# Single-residue changes in a nanobody against an SCP domain-containing protein

The target is an SCP domain-containing protein from Sordariomycetes.

Target sequence: MTPDQQKGLQVQNDGRKGKNLKPLEWDQKLCQEAQKWADHLAKDVGHMEHSKGDQRPNQGENLFWGWAQPGPYKDPYANAAHSWMNEASKYHGEKIGEGNFADFGHYTQCMWHSTTKVGMASATDKKGGVFVVGRYSPPGNWSGQKPY

Starting nanobody (the binder), numbered sequentially along the chain: QVQLVESGGGSVQAGGSLRLSCAASGKTFSIFAMGWFRQAPGKEREGVAALIKVTGDTYYADSVKGRFTVSLDNAKNTVYLQMNSLKPEDTALYYCAAITGGSVNLFGPRSYEYWGQGTQVTVSA

All structures and binding effects described here are inferred by computation, and none has been observed experimentally.

## p.Ser103Ile

In CDR3, p.Ser103Ile is predicted to diminish binding sharply. The binder's Ser103 lies against target Met48 and Trp65 and hydrogen-bonds to the Trp65 backbone, whereas the isoleucine candidate has no reliable docked position. Isoleucine lacks the hydroxyl and adds branched bulk, so the site probably needs a small, polar side chain. The starting design remains the incumbent.

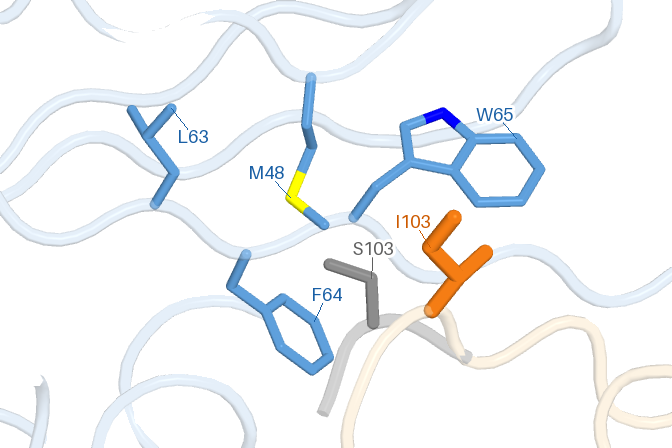
The p.Ser103Ile site near target Met48, Leu63, Phe64 and Trp65, with the old side chain gray, the new one orange and target residues blue. Each close-up shows one of several predicted models, with close polar atoms joined by dashes; the text counts only contacts that most of the models share.

## p.Phe29Tyr

Predicted binding is essentially unchanged by p.Phe29Tyr in CDR1. Phenylalanine only grazes Asn86 and Ser89 on a target helix, and tyrosine rests more fully against Ser89. The added hydroxyl appears to be tolerated at this peripheral position but brings no clear benefit, so the incumbent keeps Phe29.

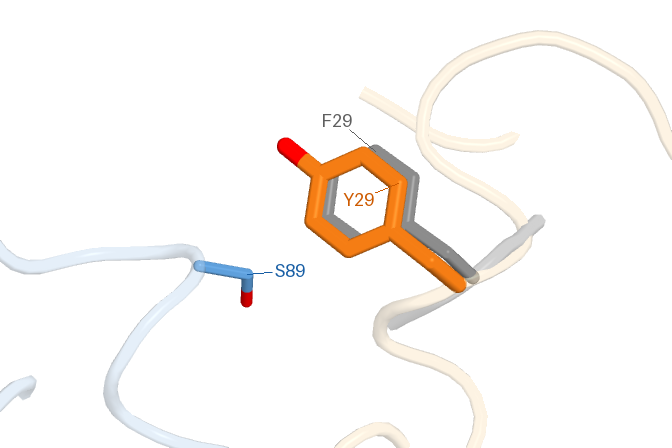
The p.Phe29Tyr change beside target Ser89.

## p.Asn105Thr

The CDR3 change p.Asn105Thr is predicted to weaken binding. Both side chains contact target Trp67, but the neighboring binder residue Leu106 loses its contact with target Ala68. Threonine branches close to the backbone and may nudge this stretch of the loop out of its preferred shape. Asn105 stays.

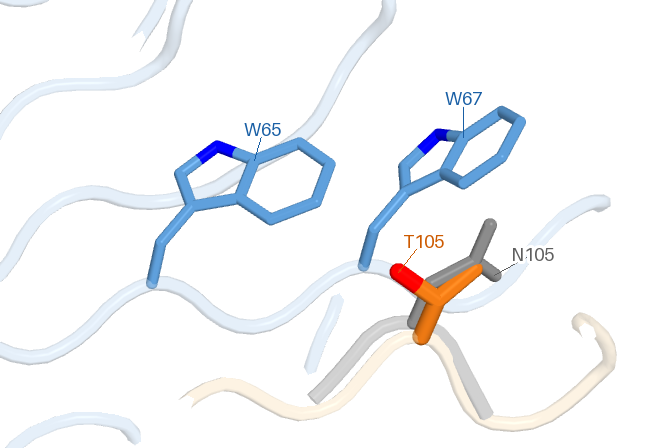
The p.Asn105Thr change with target Trp65 and Trp67.

## p.Phe29Lys

Placing lysine in CDR1 through p.Phe29Lys is predicted to diminish binding. The faint contact with target Asn86 persists and the one with Ser89 disappears, which seems too little to explain the result. Since tyrosine is tolerated here, an aromatic ring may help support the binder's own loop in a way that a flexible, charged chain cannot. The change is dropped.

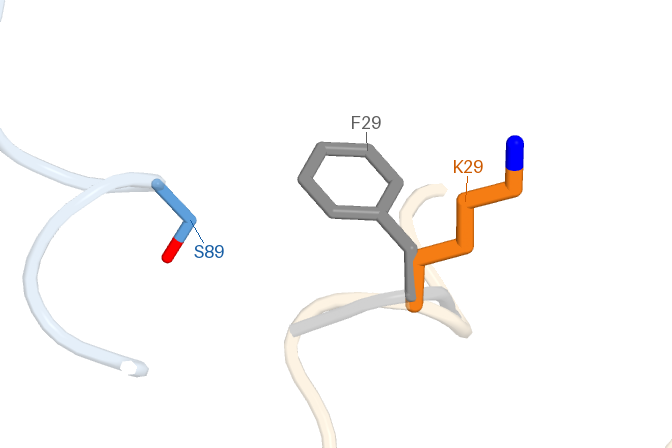
The p.Phe29Lys change near target Ser89.

## p.Tyr59Glu

In CDR2, p.Tyr59Glu is predicted to weaken binding severely. The binder's Tyr59 sits against Ala68 and Lys74 in a target loop and hydrogen-bonds to the Lys74 backbone. With glutamate, the complex cannot be modelled with confidence. A carboxylate might seem a good partner for lysine, but it offers neither a broad ring surface nor a hydrogen-bond donor. The incumbent stands.

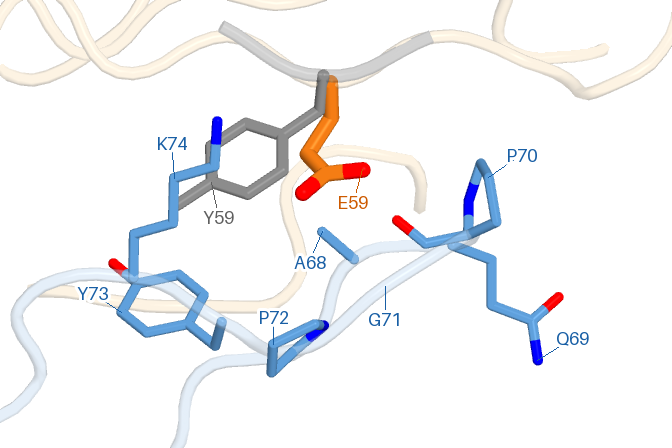
The p.Tyr59Glu variant laid onto the earlier design's pose, beside the target segment from Ala68 to Lys74.

## p.Tyr59Gln

The neutral substitution p.Tyr59Gln is predicted to diminish binding greatly. Tyrosine's contacts with target Ala68 and Lys74 again give way to an uncertain binding mode. Glutamine is uncharged and can donate hydrogen bonds, which suggests that the ring's shape and reach matter more than charge. Tyr59 is retained.

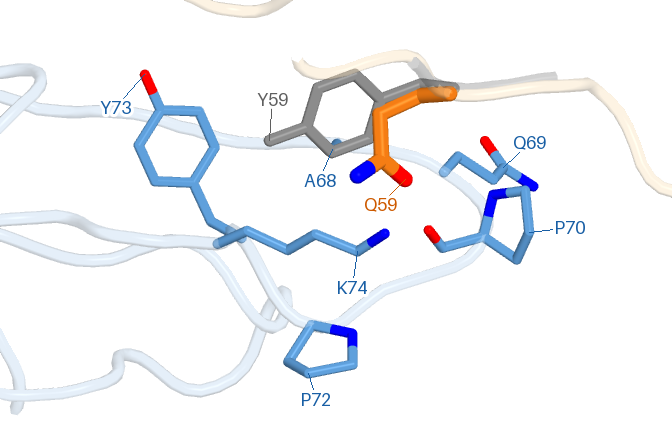
The p.Tyr59Gln site with target Ala68, Gln69, Pro70, Pro72, Tyr73 and Lys74.

## p.Glu113Asp

Although conservative, p.Glu113Asp in CDR3 is predicted to weaken binding drastically. In the incumbent, Glu113 forms a salt bridge with target Lys90, while the candidate yields no dependable model of the complex. Aspartate keeps the charge but is shorter by a methylene group, so it may fail to reach the lysine or may alter the support of CDR3. Glu113 stays.

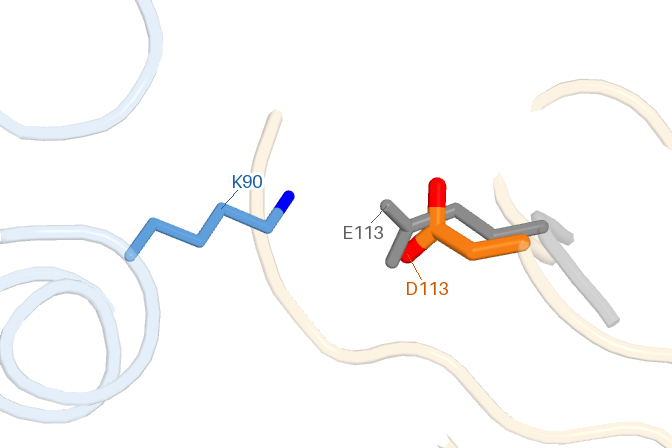
The p.Glu113Asp change near target Lys90.

## p.Asp57Asn

Removing a CDR2 charge with p.Asp57Asn is predicted to diminish binding. The binder's Asp57 touches target Lys74 and hydrogen-bonds to Asn79, but also lies near the like-charged Asp75. Asparagine keeps the favorable contacts and adds a hydrogen bond to Asp75, although binder Leu106 loses contact with target Ala68. The local contacts therefore look better than the outcome. One possibility is that attraction to Lys74 outweighs repulsion from Asp75. The incumbent keeps its aspartate.

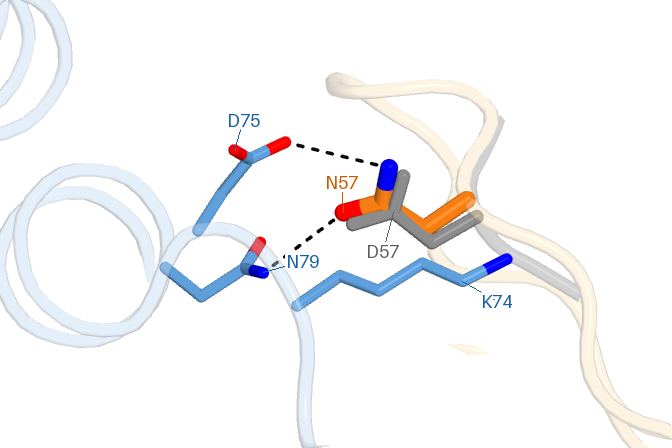
The p.Asp57Asn change with target Lys74, Asp75 and Asn79.

## p.Phe32Leu

The CDR1 candidate p.Phe32Leu is predicted to weaken binding substantially. The binder's Phe32 covers Asn79, His82 and Ser83 on the target helix, and with leucine the nanobody's placement becomes uncertain. Leucine is smaller and lacks a flat face, so hydrophobicity alone is probably insufficient to cover this patch. Phe32 is kept.

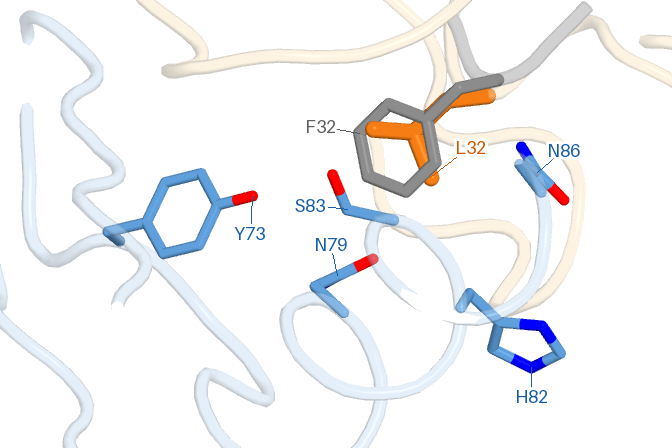
The p.Phe32Leu site with target Tyr73, Asn79, His82, Ser83 and Asn86.

## p.Gly108Arg

In CDR3, p.Gly108Arg is predicted to boost binding. Neither glycine nor arginine makes a persistent contact with the target, but nearby contacts rearrange. The binder's Ser103 now lies against target Phe64 instead of Trp65, while binder Val104 and Leu106 lose contact with target Phe64 and Tyr73, respectively. These shifts do not explain the gain. Replacing a flexible glycine may restrict the loop to a useful shape, although the added charge could also contribute. This candidate becomes the incumbent, and Arg108 is carried forward.

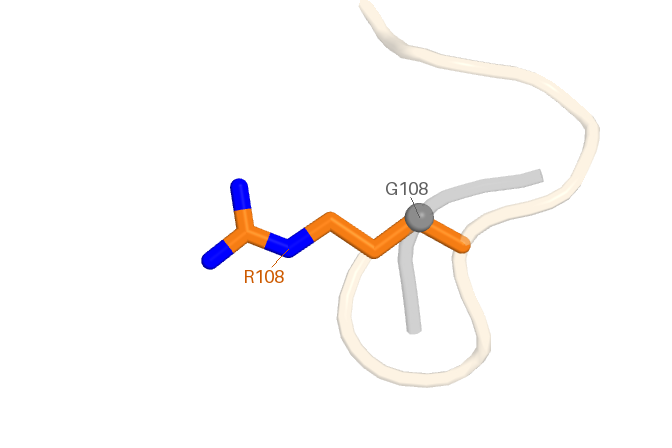
The p.Gly108Arg change, with no target residue close enough to be drawn.

## p.Val54Ala

Trimming a CDR2 side chain with p.Val54Ala is predicted to strengthen binding. Alanine preserves valine's contact with target His82, and binder Leu106 regains its contact with target Tyr73. A methyl group appears sufficient here, and the smaller residue may let the nanobody settle more comfortably against the helix. The new incumbent carries p.Val54Ala/p.Gly108Arg.

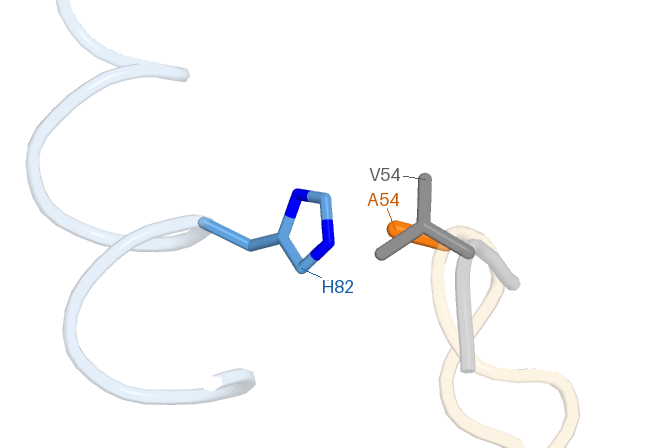
The p.Val54Ala change beside target His82.

## p.Gly102Leu

Adding bulk to CDR3 through p.Gly102Leu is predicted to diminish binding markedly. The backbone of the binder's Gly102 hydrogen-bonds to target Ser83. Leucine trades that bond for side-chain contacts with target Ser83, Trp84 and His106, and binder Val104 regains contact with target Phe64. However, binder Thr100 loses its backbone hydrogen bond to target Asn86, and binder Ser103 loses both its contact with target Met48 and its bond to the Trp65 backbone. The new side chain probably pries the loop away from these polar anchors. Gly102 remains.

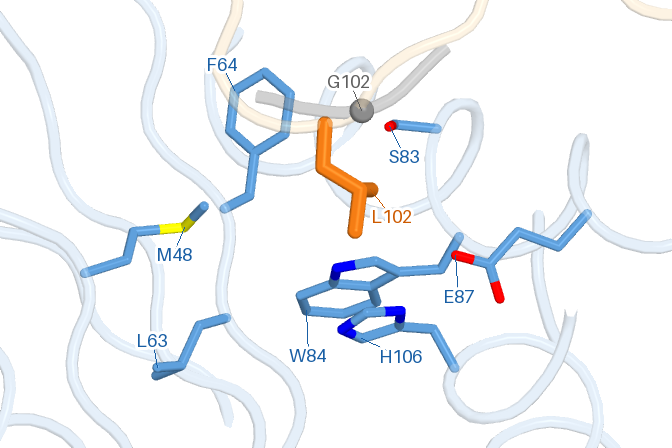
The p.Gly102Leu change among target Met48, Leu63, Phe64, Ser83, Trp84, Glu87 and His106.

## p.Asp57His

In CDR2, p.Asp57His is predicted to weaken binding greatly. The incumbent's Asp57 now touches both Lys74 and Asp75 of the target and still hydrogen-bonds to Asn79. Histidine keeps the Lys74 and Asp75 contacts but redirects its hydrogen bond to Asp75. Like asparagine, it removes the negative charge, and its additional loss of the Asn79 bond may account for the larger penalty. The change is not adopted.

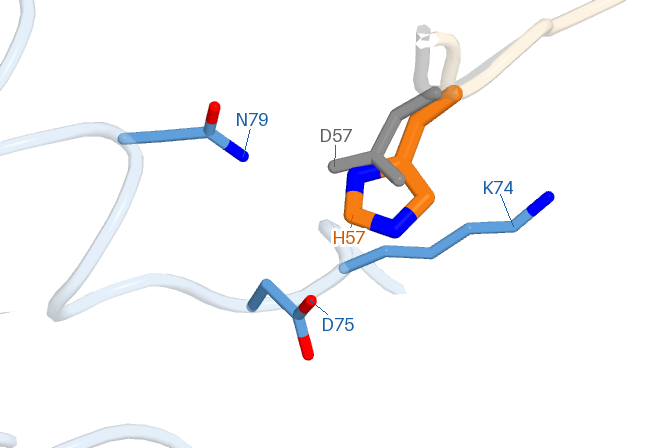
The p.Asp57His change with target Lys74, Asp75 and Asn79.

## p.Ile52Leu

Exchanging isomers in CDR2 with p.Ile52Leu is predicted to diminish binding. Both residues lie against target Tyr73 and Asn79, so the contacts do not distinguish them. Isoleucine's branching may fit this space better or favor the local backbone shape. The incumbent keeps Ile52.

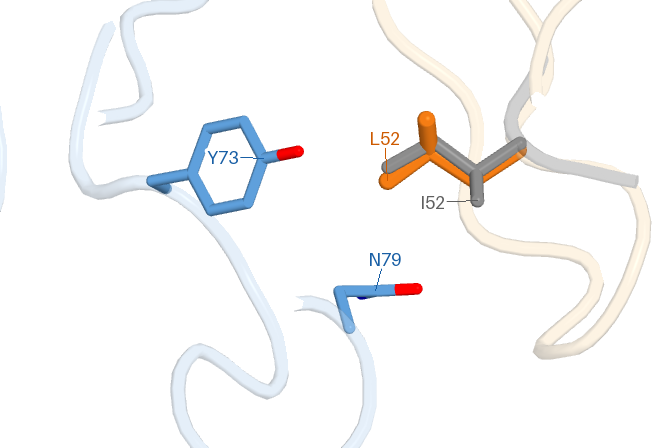
The p.Ile52Leu change beside target Tyr73 and Asn79.

## p.Phe107Tyr

The CDR3 candidate p.Phe107Tyr is predicted to weaken binding. Phenylalanine contacts target Gln69, whereas tyrosine also reaches Pro70, and the nanobody shifts on the target. Binder Thr55 gains contact with target Ala78, and new hydrogen bonds link the binder's Gly102 backbone to target Tyr73 and binder Ser103 to the target's Trp67 backbone. Meanwhile, binder Ser30 loses its backbone hydrogen bond to target Asn86, and binder Phe32 leaves target His82 and Ser83. Accommodating the hydroxyl seems to cost CDR1 its hold on the helix. Phe107 is retained.

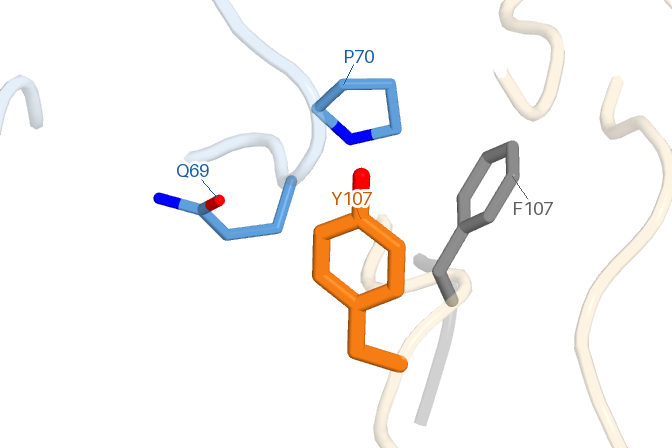
The p.Phe107Tyr change near target Gln69 and Pro70, with the old binder laid onto the new pose.

## p.Val104Ile

Despite its small size, the CDR3 change p.Val104Ile is predicted to diminish binding sharply. Both residues form backbone-to-backbone hydrogen bonds with target Trp65 and Trp67, although binder Asn105 loses the contact it has with Trp65 in the incumbent. This difference hardly explains so large an effect. The extra carbon may crowd the loop where it runs along the target strand. Val104 stays.

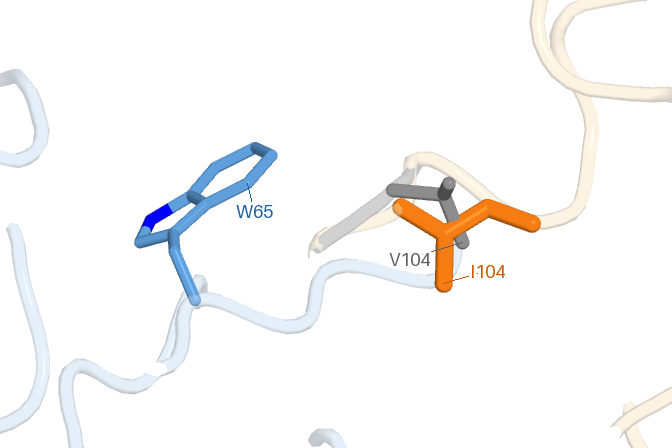
The p.Val104Ile change beside target Trp65.

## p.Tyr59Arg

A positive charge in CDR2, introduced by p.Tyr59Arg, is predicted to weaken binding severely. No trustworthy arrangement replaces tyrosine's contacts with target Ala68 and Lys74 or its bond to the Lys74 backbone. Acidic, neutral and basic replacements all fare similarly, which points to the loss of the phenolic ring as the shared cause. The incumbent is unchanged.

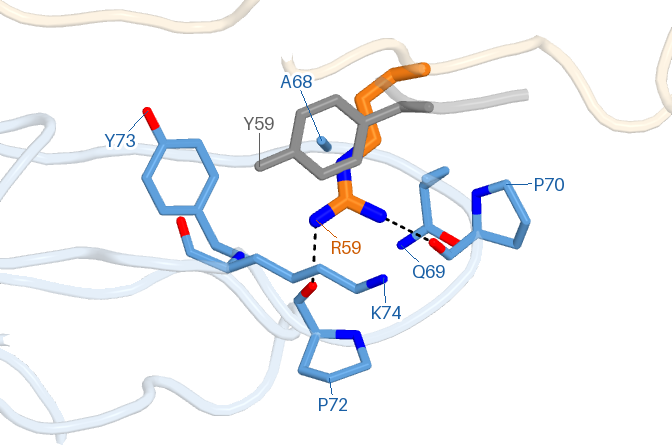
The p.Tyr59Arg site with target Ala68, Gln69, Pro70, Pro72, Tyr73 and Lys74.

## Resulting design

The best design is p.Val54Ala/p.Gly108Arg. It is predicted to bind much more strongly than the starting nanobody, and its interface is modelled with confidence.

Final sequence: QVQLVESGGGSVQAGGSLRLSCAASGKTFSIFAMGWFRQAPGKEREGVAALIKATGDTYYADSVKGRFTVSLDNAKNTVYLQMNSLKPEDTALYYCAAITGGSVNLFRPRSYEYWGQGTQVTVSA

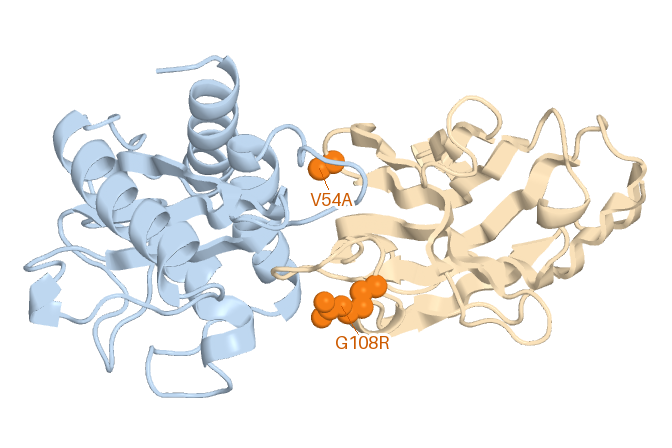
The final complex, with the target pale blue, the binder pale orange and the side chains from p.Val54Ala/p.Gly108Arg as orange spheres.

## What the predictions favor for this target

Along the target's strand and the adjoining loop, the predictions favor a close-fitting CDR3. Binder Val104 and Leu106 pair through their backbones with target Trp65 and Trp67, flanked by a glycine at 102, a small hydroxyl-bearing serine at 103 and asparagine at 105. Added bulk at binder positions 102 to 104 is strongly disfavored, even when it creates contacts. Binder position 107 prefers phenylalanine to tyrosine, and position 108 prefers arginine to glycine without steadily touching the target.

On the target helix, the predictions favor an aromatic binder Phe32 against His82 and Ser83 and a small Ala54 beside His82. Hydrogen bonds from binder Thr55 to target Asn79, and from the backbones of binder Ser30 and Thr100 to target Asn86, complete this patch. Peripheral binder position 29 accepts either aromatic residue tested but disfavors lysine. Binder Glu113 is best left unshortened, although its salt bridge to target Lys90 is absent from the final model.

Around target Tyr73 and Lys74, the favored binder residues are the branched Ile52, the acidic Asp57 and the aromatic Tyr59. The predictions argue against replacing that tyrosine with a flexible polar or charged chain, and against neutralizing the aspartate merely because target Asp75 is nearby.